# Side-chain edits in a minibinder against an organic hydroperoxide resistance regulator

The target was the organic hydroperoxide resistance transcriptional regulator from Rhodobacterales, and the binder was a helical miniprotein of 85 residues.

Target sequence: MTQSPNKPISHAPAKGQQNQPAIPPDGPEISDLLCFAIYSANHALTRLYRPLLAPLGLTYPQYLVLISLRHNPGQTIKALGQQLDLETNTLTPLLKRMEEAELLRRVPNPQDDRSRLLELTETGAERAAKAGEITACIVEGMGGDLEELLDLRDRVNALRSRMGAT

Starting binder: MKELIEEIKKELDEYLDEQVKPFEKKEKEAKEYLEELKKQGIDPEEYEKIKEKTEYELDEAFQDLWFISADVGRIKKKLDEIAKQ

The site comprised helical target residues, including R50, Y60, P61, L64, L84, N89, T90, P93, L94 and R97, and loop residues T59, D85, L86 and E87. All structures and outcomes here were computed, and none was measured. Each design was made from the best one so far, called the parent, and compared with it.

## Design 1: K31D/D59E

K31D/D59E was predicted to improve binding and became the parent. In helix 1, K31 had made no stable target contact, whereas D31 formed a salt bridge with target R97. In helix 2, D59 had only grazed the surface. The longer glutamate paired with target R50, lay against T59 and P61, and hydrogen-bonded to Y49 and the Y60 backbone. Both edits brought an acid to an arginine, and either could have helped.

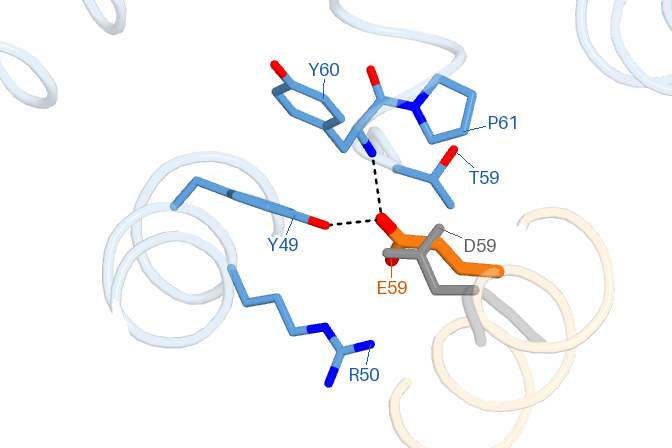
D59E with target Y49, R50, T59, Y60 and P61, showing the old side chain in gray, the new in orange and target residues in blue. The close-ups each come from a single predicted structure, whose polar contacts are dashed; a bond that most other predictions lack is treated as absent in the text.

## Design 2: V20Y/F62W

The calculation strongly disfavored V20Y/F62W, and the parent was retained. V20 had rested on target P93, and F62 on the largely nonpolar patch of target P61, L86, T90 and L94. No reliable placement emerged for the variant, perhaps because one or both larger rings did not fit.

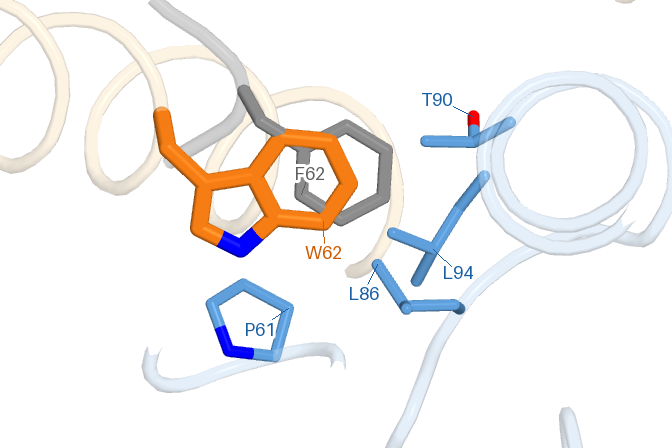
F62W beside target P61, L86, T90 and L94.

## Design 3: L16R/E24D/E60D

L16R/E24D/E60D underperformed badly in silico and was dropped. L16 had lain against target E87 and N89, E24 against target P93, and E60 had paired with target R50. Arginine might have complemented E87, but the binding mode became uncertain, and no single edit could be blamed.

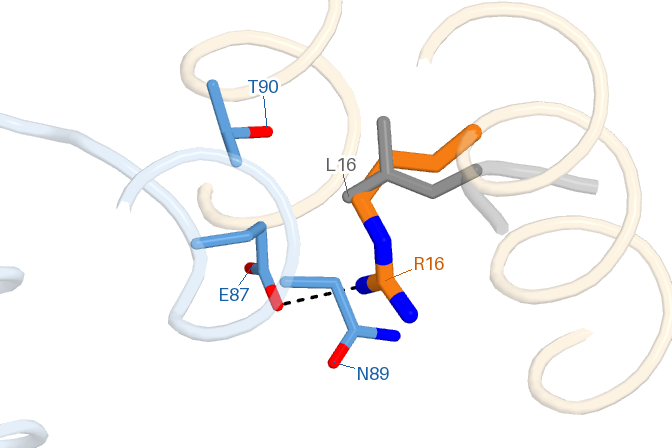
L16R near target E87, N89 and T90.

## Design 4: L65R

With L65R alone, the modelled interface deteriorated sharply, so the parent stood. Leucine and arginine both merely brushed target T90, but elsewhere binder F23 lost contact with target P93, and binder E59 with target T59. The long, charged side chain may have disturbed how the helices sat on the target.

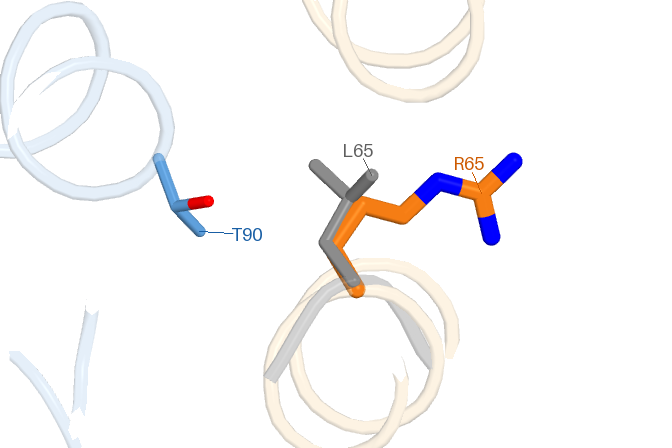
L65R next to target T90.

## Design 5: D17G/F62L

D17G/F62L was predicted to impair binding severely and was discarded. Glycine removed the side chain that had hydrogen-bonded to target N89, and it tends to destabilize helices. Leucine offered less surface than F62 to the patch around target P61 and L94. Either could explain why the complex could not be modelled with confidence.

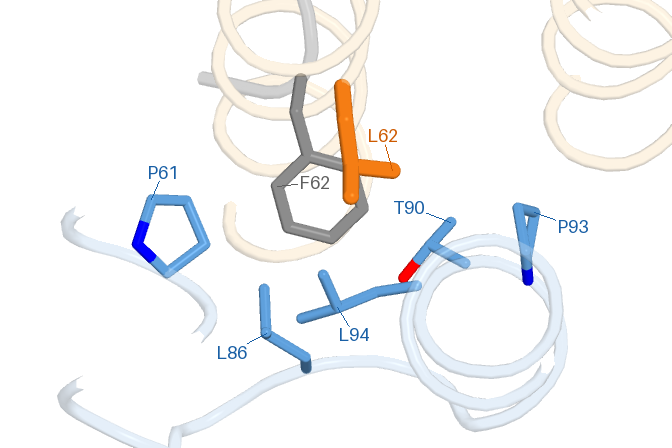
F62L with target P61, L86, T90, P93 and L94.

## Design 6: V20G/W66Y/A70Y

V20G/W66Y/A70Y was heavily disfavored by the calculation and went no further. W66 had covered target P61, L64, L84 and L86 and hydrogen-bonded to the L84 backbone, an arrangement tyrosine would struggle to copy. The other edits removed the side chain resting on target P93 and added bulk near target D85. No dependable structure was available to separate these effects.

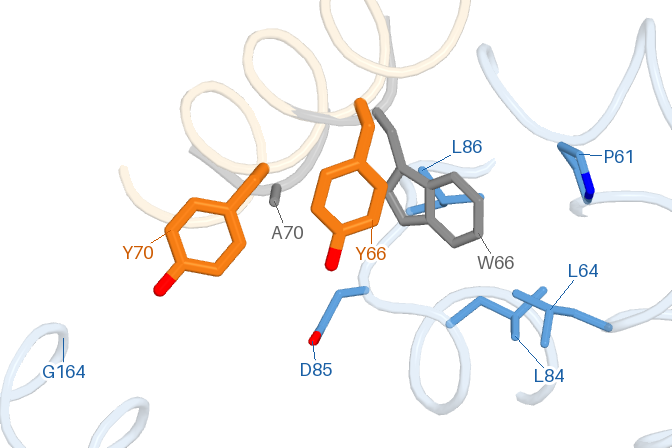
W66Y and A70Y near target P61, L64, L84, D85 and L86.

## Design 7: Y56R/W66Y

Y56R/W66Y also underperformed by a wide margin in silico, leaving the parent in place. Y56 had leaned on target R50, which an arginine could repel. The binder's position was again uncertain. Sharing W66Y with design 6 suggested that the tryptophan mattered, although neither design isolated it.

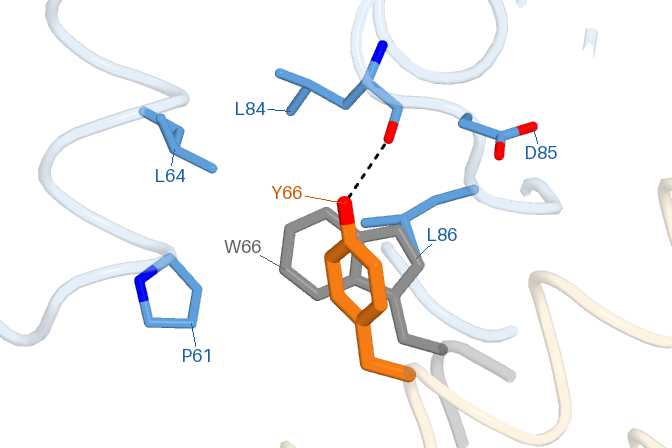
W66Y among target P61, L64, L84, D85 and L86.

## Design 8: Q63M

The modelled interface improved with Q63M, which was carried forward. Q63, in helix 2, had made no lasting target contact, whereas methionine settled against target P61. Its flexible, nonpolar side chain probably extended the hydrophobic cover that binder F62 and W66 already gave this proline.

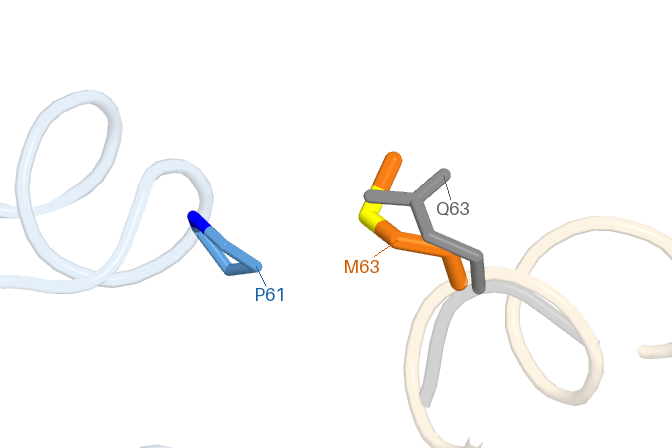
Q63M beside target P61.

## Design 9: D31E/Y56N/E59D

D31E/Y56N/E59D was predicted to impair binding greatly and was not kept. E31 preserved the salt bridge to target R97, and N56 still touched target R50. D59, however, lost the glutamate's salt bridge to R50 and its hydrogen bonds to target Y49 and Y60. Insufficient reach was the likeliest cause, though losing the Y56 ring may have contributed.

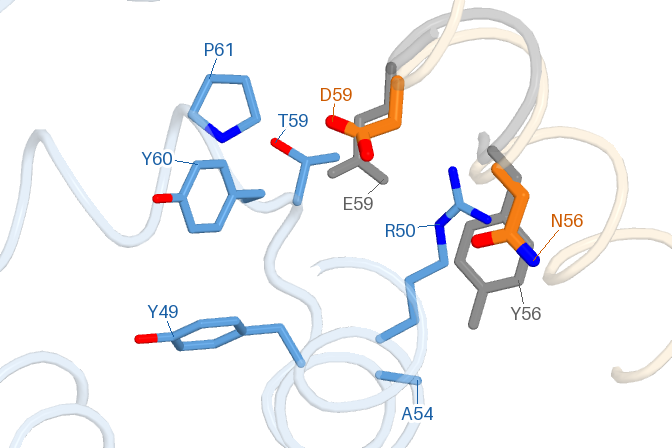
E59D and Y56N with target Y49, R50, T59, Y60 and P61.

## Design 10: L16Y/F23L/Y56K

The calculation disfavored L16Y/F23L/Y56K by a large margin, and the parent remained. The edits added bulk beside target E87 and N89, removed the ring resting on target P93, and put a positive charge near target R50. Any of these might have accounted for the lack of a reliable placement.

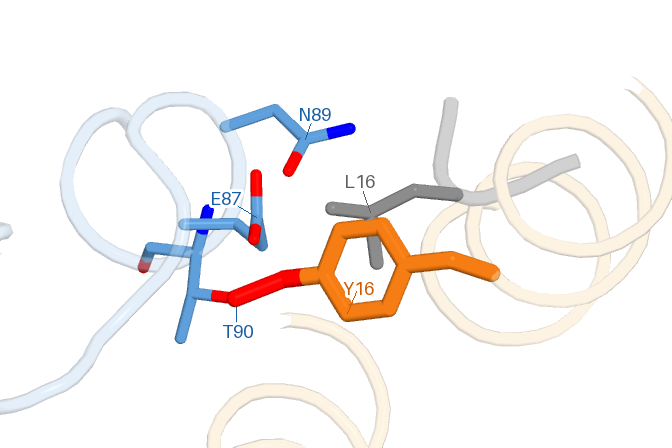
L16Y near target E87, N89 and T90.

## Design 11: L16N/F62Y/K78Y

L16N/F62Y/K78Y left predicted binding essentially unchanged and was not adopted. N16 traded leucine's packing for hydrogen bonds to target N89 and T90. Y62 kept contact with target P61, T90 and L94, lost L86, and hydrogen-bonded to the T90 backbone. Y78 gave up a marginal contact with target T166. Polar gains may have offset lost packing, including that of binder F23 and L65.

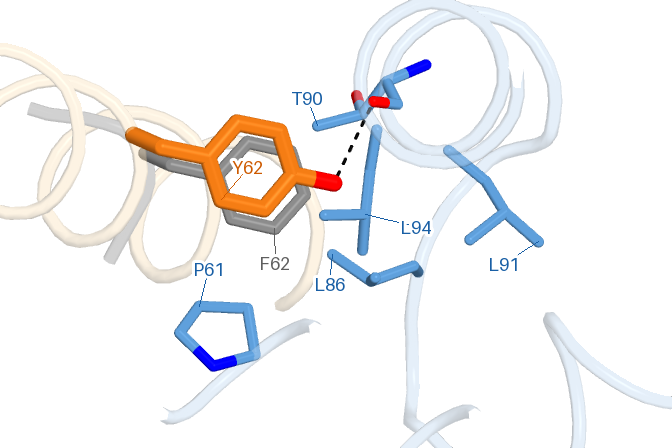
F62Y with target P61, L86, T90, L91 and L94.

## Design 12: L65F/G73A

L65F/G73A fell far short of the parent in silico and was set aside. L65 had rested on target T90, and G73 had skimmed target E87. Both side chains grew, and the binding mode became uncertain. Together with L65R, this hinted at limited room at position 65, although the alanine could also have interfered.

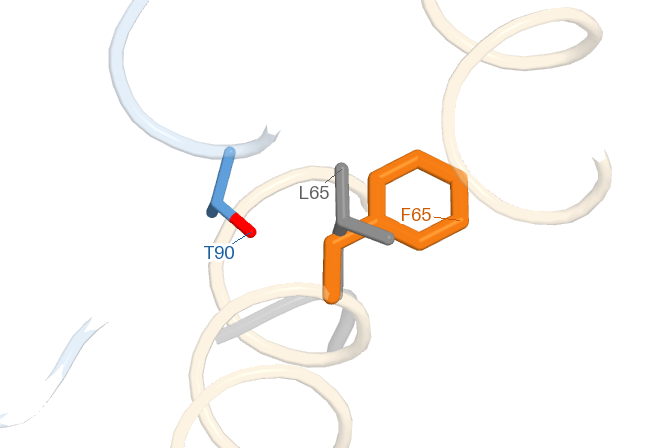
L65F next to target T90.

## Design 13: E52Q/K77R

E52Q/K77R outperformed the parent in silico and replaced it. Neither of these helix 2 positions had held a stable target contact. Q52 only grazed target A54, but R77 formed a salt bridge with target D85 and both touched and hydrogen-bonded to the target's terminal T166. Arginine's broad guanidinium group, which can engage several partners, was the more plausible source of the gain.

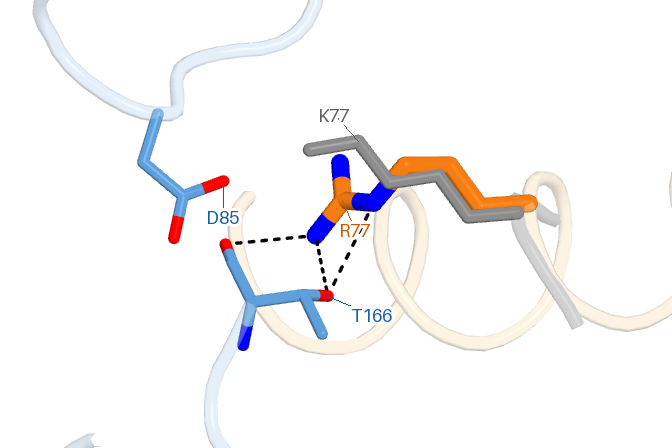
K77R with target D85 and T166.

## Design 14: Y56M/K76E

The modelled interface deteriorated with Y56M/K76E, so the parent was kept. M56 still lay against target R50, but E76 replaced a salt bridge to target E87 with a close approach of like charges. Binder D13 and V72 also lost nearby contacts, consistent with repulsion at this acidic loop.

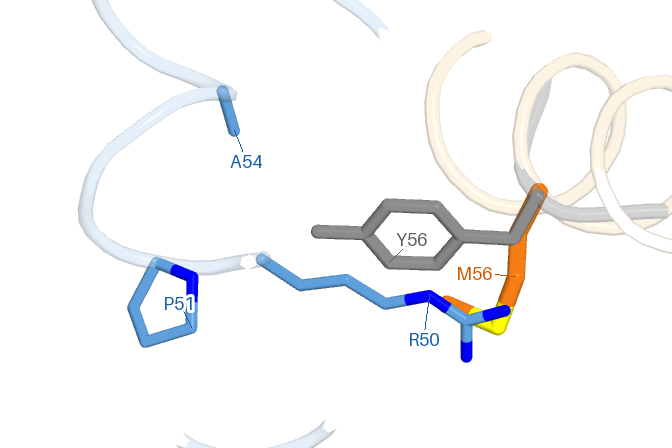
Y56M beside target R50, P51 and A54.

## Design 15: E59F/F62Y

E59F/F62Y was strongly disfavored by the calculation and was abandoned. F59 touched target T46 and P61 but could not pair with target R50 or hydrogen-bond to the target Y60 backbone. Binder E60 also lost R50, and binder M63 lost P61. Y62 made the same contacts as in the neutral design 11, pointing to E59F as the probable cause.

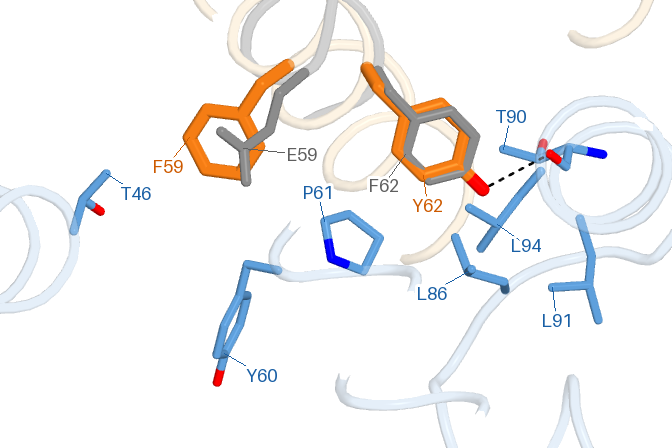
F62Y and E59F with target T46, Y60, P61, L86, T90 and L94.

## Design 16: P22A/E60D/F67P

P22A/E60D/F67P was predicted to improve binding and was retained. D60 kept the salt bridge to target R50, while positions 22 and 67 had no stable target contact before or after. Binder V20 gained contacts with target N89 and T90, and binder W66 with target L64, but binder D13 and D17 lost hydrogen bonds to N89. Removing a proline from helix 1 and adding one to helix 2 may have reshaped the binder, but the contacts alone did not explain the gain.

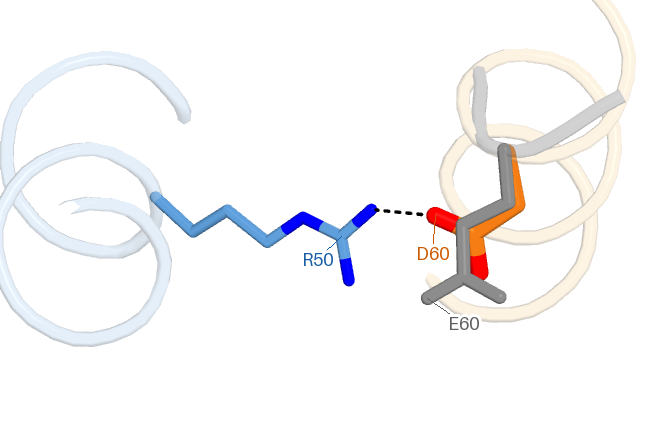
E60D beside target R50.

## What the predictions favored

Design 16 was the best overall, with a confidently modelled interface and a large predicted improvement over the start. It carried P22A/K31D/E52Q/D59E/E60D/Q63M/F67P/K77R.

Final binder: MKELIEEIKKELDEYLDEQVKAFEKKEKEADEYLEELKKQGIDPEEYEKIKQKTEYELEDAFMDLWPISADVGRIKRKLDEIAKQ

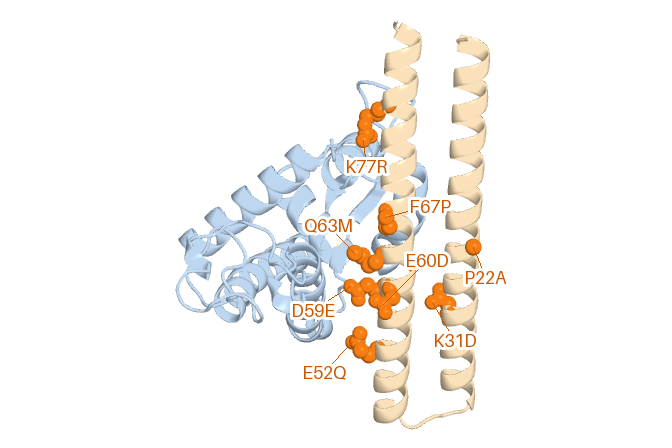
The final complex, with the target in pale blue, the binder in pale orange and side chains that differ from the start as orange spheres.

The predictions favored a nonpolar center, with binder F62, M63 and W66 around target P61 and the nearby leucines, L65 on target T90, and V20 and F23 on target P93. Binder S69 added hydrogen bonds to target T90 and the E87 backbone. Tyrosine appeared tolerable at binder position 62.

Around this center, they favored complementary charges: binder E27, D31 and E55 toward target R97, E59 and D60 toward target R50, and K76 and R77 toward target E87 and D85, respectively. Position 59 appeared to need both the charge and the reach of glutamate.

The calculation disfavored arginine at binder position 65. With less certainty, because other edits accompanied them, it also disfavored phenylalanine at 65, leucine or tryptophan at 62, tyrosine at 66, glycine or tyrosine at 20, a positive charge at 56 and a negative charge at 76.